Designing an antibody against RecU

A helix glutamine of the bacterial Holliday junction resolvase RecU sits where the starting antibody's heavy-chain CDR-H1 and CDR-H3 loops converge.

Target: MTVWKSHGLRGDALESLLLKTHDYYRSKQLARIDKIHVPVKVVELDERGMITKAYFEKKSTIDFQGVIQGVGVAFEAKETHQKNLPLYNIHEHQVEFMRDIDAQGGLTFIIVHFKFNDTYFLIPYEVVRDYYYGKTRKSIPYSAMNAQYKIELTAMGVLNYLPALNNYVREKMKEQKK

Starting Fv: VH: QVQLQESGPGLVKPSETLSLTCTVSGFPIEFSFLHWVRQAPGKGLEWLGVIFFQERTNYNTPFTSRLTISVDTSKNQFSLKLSSVTAADTAVYYCARLFNFGLAHWGQGTLVTVSS VL: EIVLTQSPDFQSVTPKEKVTITCRASQSSDDYLHWYQQKPDQSPKLLIKHASFLQSGIPSRFSGSGSGTDFTLTINSLEAEDAATYYCQQNGLGYFTFGQGTKLEIK

Co-folded model of the target and the binder:
């Protein structure tokens, strides 16, 4: 049984930026993106009513889902201290969900924060798929990041990923012509 | 073969609820982006709303209080309910699927007349 | 709400001529502008996605251009079968709106 840990609060720097970013996008009518919360089942309470043991009731889905410019999107947020994103941080059910969304013409990807140099990138589903099901590497290296998908953090604290996402849309449109 | 087909009553009385169903085939409904669009006689196209991920919806602003779109994956159907109808709701109603960044697949449309 | 205004509302055209239809958005929708054709008693048909990308199966005489607020659909050599009503549609801000339509008839 996997017990809920409060480390999510310490590791929420990227999530906090995204929530603030999504509030900004909603206020400007650019996008509606919600964080998908996994229901938690309480197993034990102490005599004060404090939760001492809990677990997730459902399998995790993709963390963020919504609509950007009329297109359905689903994406995960990941952080790493290394010069790579280890594949063990990416779960098969997440990749399968991404596959299903992609097959229906939706947009799905990972937003990664590389803490070693404080950079942010959009990783297209196709790149995630190729590394996850490829047998040659155990991580997606920083050197595989595409500069056109680099995300800038604004002075207002907005992680402005829409330009990177628009570039991804254009690439998908070009691939459909082939 | 992707197909969408609207069905439901062609005549609805004022103040009642307009209820339509779109039956789909050739694609998995549970991950699809499914739309309703209508067209009043002699008029242009009017977007009503979308449902995606089975339960998430965006509705056109004039309809937010009257419109419900839902999915029944076991029947490969999604539905429209528009409450408190008036003659202004008389239109051809289309279901449509967003695929690869456009409304690529459409039903044939069904005329619904709101009249006493 | 983004309002799309098409021009002209109606045009009587001669086969083989070049036809241009414009669509103006009340605020920028970037490239998220699409074009549809609708013949009488038929469902709309997607022609162009994202301002300029031709939908599979659409003849190459159709093309689209523009970005931001001003968009154009061009039919480079009109054929009789192209008599129809044409709609632009945008989906910026997560909400879909259509232009009022442009009806093309054959002279």
């Amino acid at each position: 049984m996997t017990v809920w840990k409060s480390h999510g609060l310490r590791g929420d720097a990227l999530e906090s930026l995204l929530l603030k970013t999504h509030d900004y996008y909603r206020s400007k009518q650019l996008a509606r993106i919600d964080k998908i919360h996994v229901p938690v089942k309480v197993v034990e309470l102490d005599e004060r009513g404090m939760i001492t043991k809990a677990y997730f009731e459902k399998k995790s889905t993709i963390d963020f889902q919504g609509v950007i410019q009329g297109v359905g999107v689903a994406f995960e947020a990941k952080e790493t201290h290394q010069k790579n994103l280890p594949l063990y941080n990416i779960h098969e059910h997440q990749v399968e969900f991404m596959r299903d969304i992609d097959a229906q013409g939706g947009l799905t990807f990972i937003i990664v924060h590389f803490k070693f140099n404080d950079t942010y990138f959009l990783i297209p589903y196709e790149v995630v798929r190729d590394y996850y099901y490829g047998k040659t590497r155990k991580s997606i290296p920083y050197s595989a990041m595409n500069a056109q998908y680099k995300i800038e953090l604004t002075a207002m604290g907005v992680l402005n990923y829409l330009p990177a996402l628009n570039n991804y849309v254009r690439e998908k449109m070009k691939e459909q012509k082939k | 073969q992707v197909q969408l087909q609207e069905s439901g009553p062609g005549l609805v009385k004022p103040s009642e609820t307009l209820s339509l169903t779109c039956t789909v085939s050739g694609f998995p409904i549970e991950f699809s982006f499914l739309h309703w669009v209508r067209q009043a006689p002699g008029k242009g196209l009017e977007w009503l709303g979308v449902i995606f991920f089975q339960e998430r919806t965006n509705y056109n602003t004039p309809f937010t209080s009257r419109l419900t779109i839902s999915v029944d994956t076991s029947k490969n159907q999604f539905s429209l309910k528009l409450s408190s109808v008036t003659a202004a709701d008389t239109a051809v109603y289309y279901c449509a699927r967003l695929f690869n960044f456009g409304l690529a697949h459409w039903g044939q449309g069904t005329l619904v007349t709101v009249s006493s | 709400e983004i309002v799309l205004t098409q021009s002209p509302d109606f045009q009587s055209v001669t086969p083989k001529e070049k036809v241009t239809i414009t669509c103006r958005a009340s605020q920028s929708s970037d490239d998220y502008l699409h074009w549809y054709q609708q013949k009488p008693d038929q469902s709309p048909k997607l022609l162009i996605k994202h301002a300029s990308f031709l939908q599979s199966g659409i003849p190459s005489r159709f093309s689209g251009s523009g970005s931001g607020t001003d968009f154009t659909l061009t039919i480079n050599s009109l054929e009789a079968e192209d008599a129809a009503t044409y709609y632009c549609q945008q989906n910026g801000l997560g909400y879909f709106t259509f232009g009022q339509g442009t009806k093309l008839e054959i002279k």

Every structure and binding effect here is computed rather than measured. Numbering is sequential along each chain, making that glutamine Gln104. Antibody residues are marked heavy-chain or light-chain; unmarked residues are RecU's. Each candidate modifies the incumbent, the best design so far.

1. Q: Heavy-chain Leu98 grazes Gly70, Val71 and Gln104, heavy-chain Asn100 hydrogen-bonds to Gln176, and light-chain Gly92 brushes Gln69. What's the predicted effect of heavy-chain Leu98→Glu + heavy-chain Asn100→Gly + light-chain Gly92→Lys? A: Negative. No reliable pose emerges; burying new charges or removing the amide may be costly.

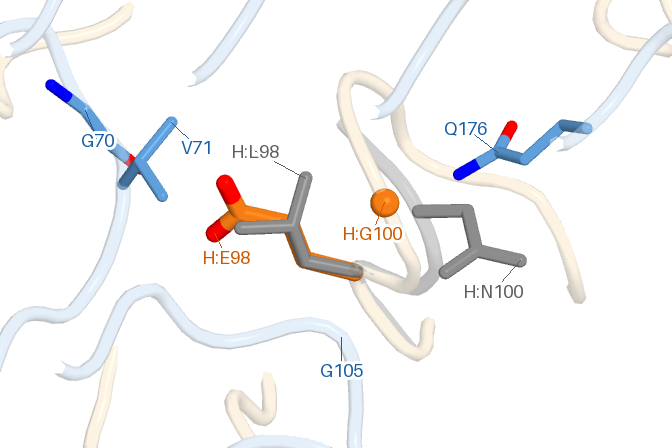
Heavy-chain Asn100→Gly + Leu98→Glu, overlaid on the earlier pose near Gly70, Val71 and Gln176, with old side chains gray, new ones orange and target residues blue. These views use one predicted model apiece and draw its polar contacts as dashes; only those that persist from model to model count as bonds in the text.

2. Q: Heavy-chain Ser32 hydrogen-bonds to Gln104; light-chain Tyr32 lies against Gln69 and hydrogen-bonds to Asn166. Good or bad for predicted binding: heavy-chain Ser32→Thr + light-chain Tyr32→Val? A: Bad. The pose is uncertain, but valine cannot supply tyrosine's hydrogen bond, and threonine may crowd Gln104.

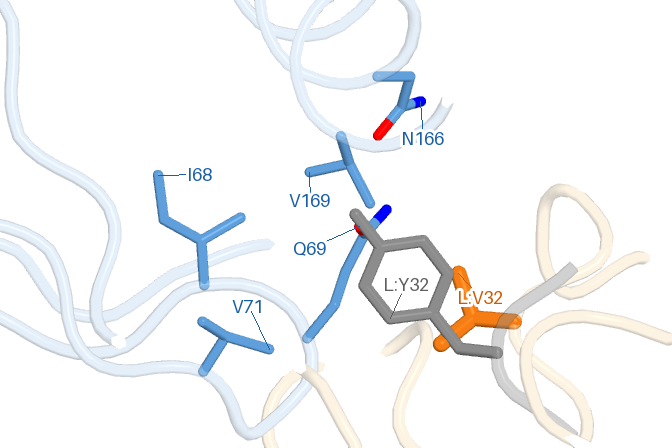
Light-chain Tyr32→Val near Gln69 and Asn166.

3. Q: Heavy-chain Phe27 skims Gln104, and heavy-chain Arg56 salt-bridges Asp34. Does modelled binding get worse or better with heavy-chain Phe27→Arg + Arg56→Asn? A: Worse, most likely. The antibody cannot be placed reliably; losing the charge pair is a plausible cause.

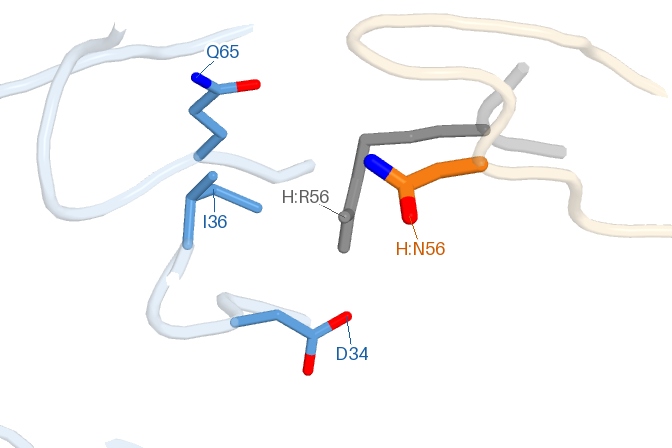
Heavy-chain Arg56→Asn near Asp34, Ile36 and Gln65.

4. Q: Heavy-chain Phe33 rests on Gly72 and Gly106; light-chain Asn91 hydrogen-bonds to the Gln69 and Gly70 backbone. What's the likely effect of heavy-chain Phe33→Met + light-chain Asn91→Thr? A: A large predicted gain, making this the incumbent. Methionine adds Val71 and Gly105 contacts, while threonine keeps the Gln69 bond. A flexible chain may fit this glycine-rich surface better than a ring, though either replacement could be responsible.

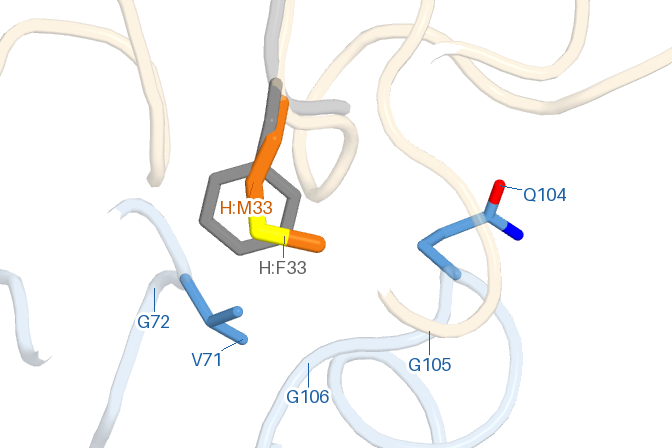
Heavy-chain Phe33→Met near Val71, Gly72, Gly105 and Gly106.

5. Q: Heavy-chain Phe53 covers Gly72, Val73 and Ile101; heavy-chain Arg97 hydrogen-bonds to Gln104. What's the computed effect of heavy-chain Phe53→Ser + Arg97→Ser on binding? A: Strongly negative. No trustworthy pose results. Serines are probably too small to cover the hydrophobic patch or reach Gln104.

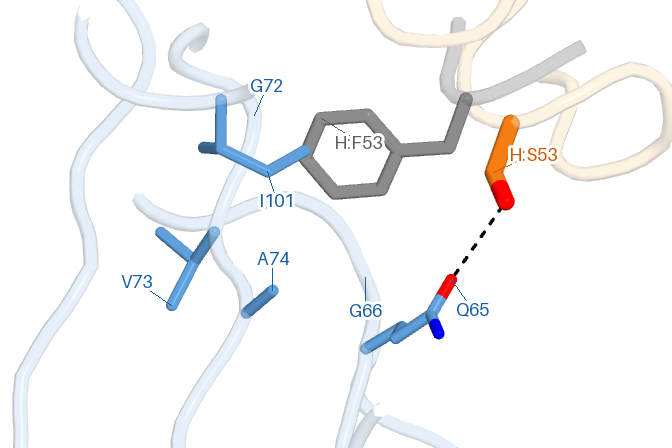
Heavy-chain Phe53→Ser near Gly72, Val73 and Ile101.

6. Q: Heavy-chain Phe101 contacts Val71, Leu107, Val169, Lys172 and Met173; light-chain Gly94 has no lasting contact. Good or bad for predicted binding: heavy-chain Phe101→Ile + light-chain Gly94→Leu? A: Very good, and both carry forward. Isoleucine retains Val71, Val169 and Met173. Leucine lies along Gln29 through Arg32 and forms a backbone hydrogen bond with Gln29. This added surface may outweigh losses, including light-chain Asp31's salt bridge to Arg170.

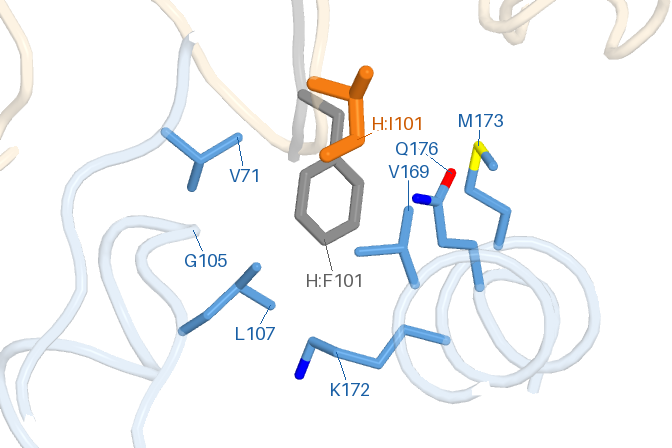
Heavy-chain Phe101→Ile near Val71, Val169 and Met173.

7. Q: Heavy-chain Phe99 presses against Gln104 and Gly105; light-chain Ser29 grazes Gln69. Can you tell whether modelled binding gets worse or better with heavy-chain Phe99→Val + light-chain Ser29→Asp? A: Much worse, most likely. The pose is unresolved. Valine may be too short, or the added charge unwelcome in an already acidic loop.

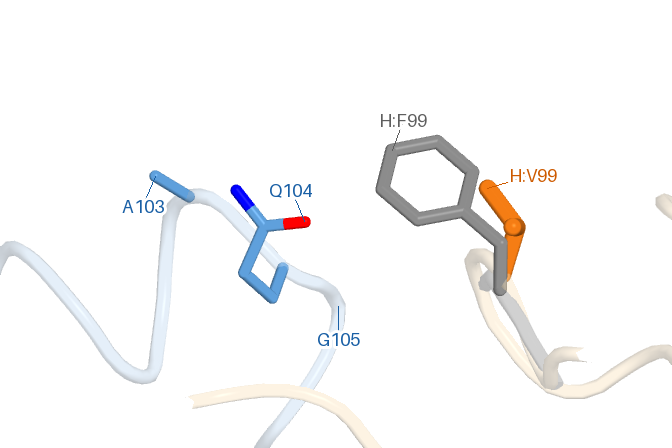
Heavy-chain Phe99→Val, overlaid on the earlier pose near Ala103, Gln104 and Gly105.

8. Q: Light-chain Asp31 just reaches Arg170, and light-chain Thr91 shares a backbone hydrogen bond with Gly70. What's the likely effect of light-chain Asp31→Glu + Thr91→Tyr? A: A predicted loss in binding. Glutamate salt-bridges Arg170, but tyrosine loses the Gly70 bond and only brushes Gln69. Its bulk may displace the loop, cancelling any benefit from the charge pair.

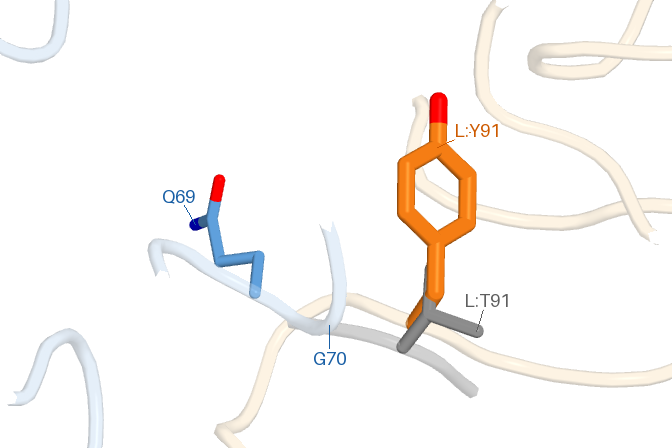
Light-chain Thr91→Tyr near Gln69 and Gly70.

9. Q: Heavy-chain Asn58 touches Val67, heavy-chain Phe99 meets Gln104 and Gly105, and heavy-chain Ile101 contacts Val71, Val169 and Met173. What's the predicted effect of heavy-chain Asn58→Gln + Phe99→Thr + Ile101→Met? A: Negative. Methionine adds Leu107, but glutamine merely skims Arg32 and threonine holds no stable contact. Lost packing around Gln104 may be the main cost.

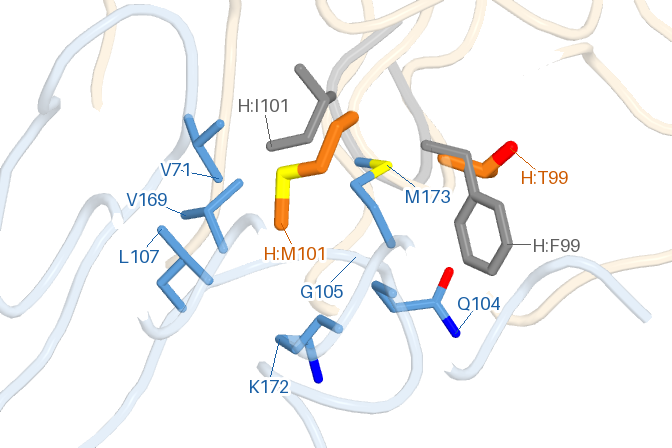
Heavy-chain Ile101→Met + Phe99→Thr near Val71, Gln104, Leu107 and Met173.

10. Q: Heavy-chain Phe31 contacts Phe97, Asp100, Ile101 and Gln104; heavy-chain Ser32 hydrogen-bonds to Gln104, and light-chain Tyr32 to Asn166. Good or bad for predicted binding: heavy-chain Phe31→Tyr + heavy-chain Ser32→Lys + light-chain Tyr32→Phe? A: Very bad. Both rings keep their packing partners, but both hydrogen bonds vanish, suggesting that these polar contacts matter.

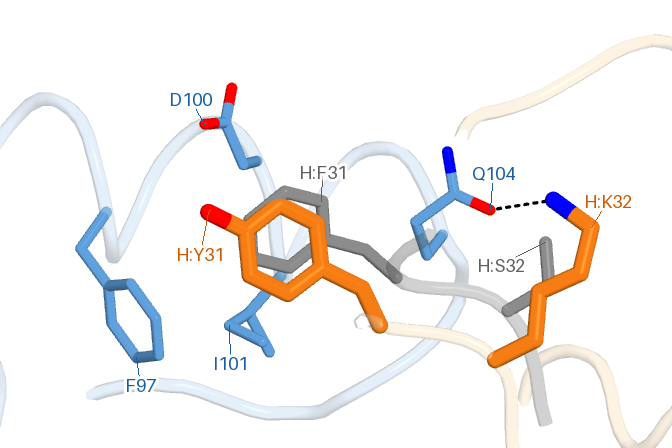
Heavy-chain Phe31→Tyr + Ser32→Lys near Phe97, Asp100 and Gln104.

11. Q: Heavy-chain Arg56 pairs with Asp34 and touches Gln65; light-chain Leu94 lines Gln29 through Arg32. Does modelled binding get worse or better with heavy-chain Arg56→Tyr + light-chain Leu94→Tyr? A: Far worse, most likely. The heavy-chain tyrosine hydrogen-bonds to Arg32's backbone, and the light-chain one adds Arg26. The Asp34 salt bridge is gone, however, and extra packing probably cannot replace it.

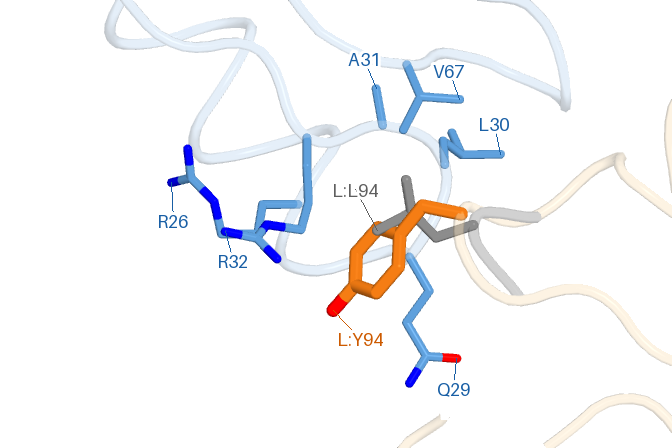
Light-chain Leu94→Tyr near Arg26, Gln29 and Arg32.

12. Q: Heavy-chain Phe53 contacts Gln65, Gly72, Val73, Ala74 and Ile101; light-chain Phe96 rests on Gly70. What's the likely effect of heavy-chain Phe53→Ile + light-chain Phe96→His? A: No real predicted change, so the incumbent stays. Isoleucine keeps only RecU's Ile101, and histidine grazes Gly70. New light-chain packing against Val71 and Val169 may compensate.

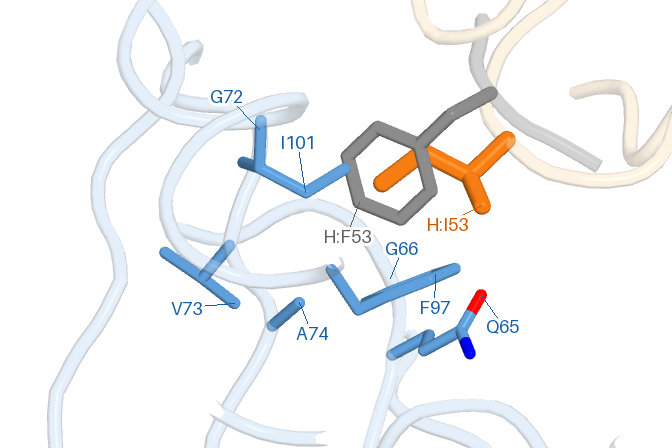
Heavy-chain Phe53→Ile near Gln65, Val73 and Ile101.

13. Q: Heavy-chain Phe99 covers Gln104 and Gly105, while light-chain Ser29 brushes Gln69. What's the computed effect of heavy-chain Phe99→Leu + light-chain Ser29→Asn? A: Neutral, and neither is kept. Asparagine makes no lasting contact, but leucine still meets Gln104. It may supply hydrophobic reach that the shorter valine and threonine lack.

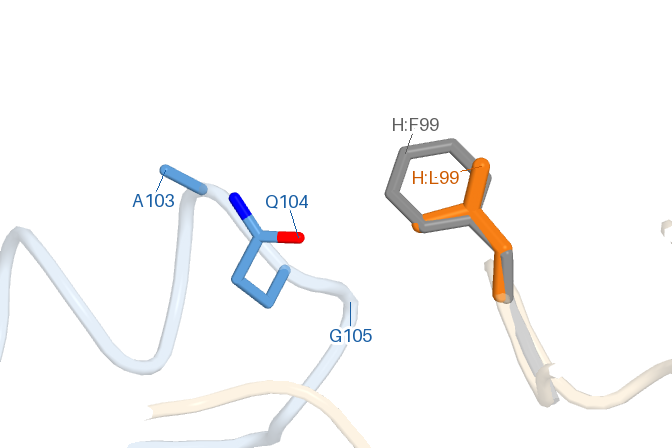
Heavy-chain Phe99→Leu near Ala103, Gln104 and Gly105.

14. Q: Heavy-chain Phe31 lies against Phe97, Asp100, Ile101 and Gln104, and light-chain Tyr95 against Gln29. Good or bad for predicted binding: heavy-chain Phe31→Tyr + light-chain Tyr95→Gln? A: Neither, so the incumbent stands. The new tyrosine keeps the same partners, while glutamine only skims Gln29. This suggests that candidate 10 suffers from its other replacements.

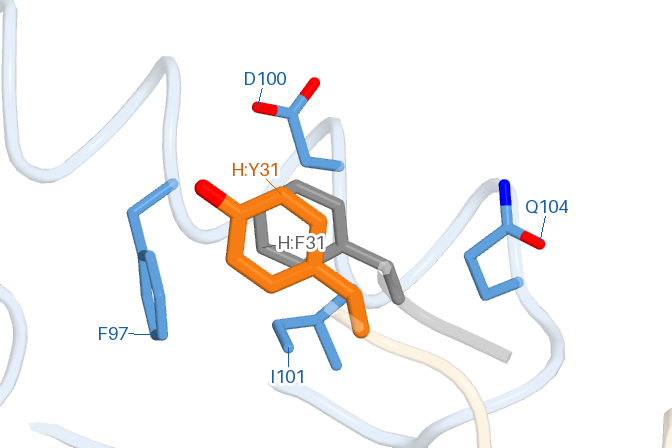
Heavy-chain Phe31→Tyr near Phe97, Asp100, Ile101 and Gln104.

15. Q: Heavy-chain Asn100 touches Gln176, light-chain Ser52 has no stable partner, and light-chain Gly92 grazes Leu30 and Gln69. Does modelled binding get worse or better with heavy-chain Asn100→Tyr + light-chain Ser52→Glu + light-chain Gly92→Phe? A: Better, most likely, and all carry forward. Tyrosine hydrogen-bonds to Asp102 and, through its backbone, Gly105, while packing against Gly106, Leu107, Lys172, Met173 and Gln176. Glutamate salt-bridges Arg170, and phenylalanine covers Leu30 and Gln69. Filling unused space and pairing charges may both contribute.

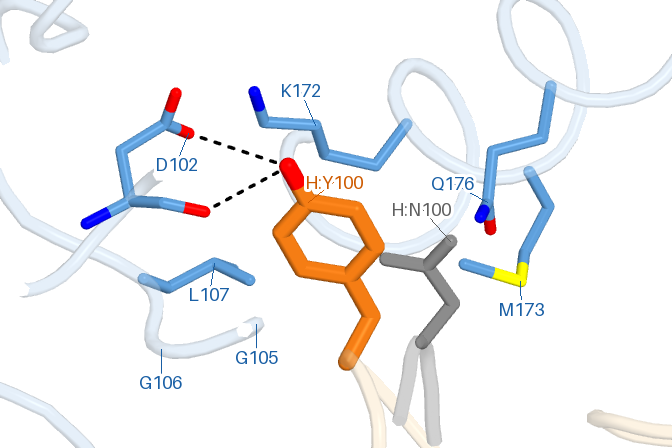
Heavy-chain Asn100→Tyr near Asp102, Gly105, Leu107 and Gln176.

The best design is candidate 15, which also carries the replacements of candidates 4 and 6. It has a confidently modelled interface and is predicted to bind far better than the start.

Final Fv: VH: QVQLQESGPGLVKPSETLSLTCTVSGFPIEFSMLHWVRQAPGKGLEWLGVIFFQERTNYNTPFTSRLTISVDTSKNQFSLKLSSVTAADTAVYYCARLFYIGLAHWGQGTLVTVSS VL: EIVLTQSPDFQSVTPKEKVTITCRASQSSDDYLHWYQQKPDQSPKLLIKHAEFLQSGIPSRFSGSGSGTDFTLTINSLEAEDAATYYCQQTFLLYFTFGQGTKLEIK

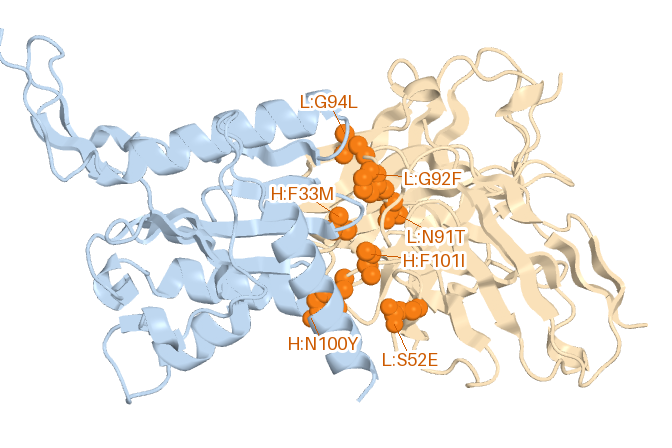
The final complex, with RecU pale blue, the antibody pale orange and side chains that differ from the start as orange spheres.

Because replacements come in groups, each position's preference is an inference. Around Gln104, the predictions favor an aromatic ring at heavy-chain 31, hydrogen bonds from heavy-chain Ser32 and Arg97, and phenylalanine or leucine at heavy-chain 99. The neighbouring hydrophobic, glycine-rich surface suits heavy-chain Met33 and Ile101 and a sizeable nonpolar residue at heavy-chain 53, with heavy-chain Tyr100 reaching Asp102.

Near Gln69 and the stretch from Gln29 to Arg32, they favor compact light-chain Thr91 and hydrophobic light-chain Phe92 and Leu94, with light-chain Tyr32 retained. They also favor complementary charges: heavy-chain Arg56 for Asp34, and light-chain Asp31 and Glu52 for Arg170. They argue against removing that heavy-chain arginine, enlarging heavy-chain 32, shortening heavy-chain 99 to valine or threonine, and placing tyrosine at light-chain 91 or 94.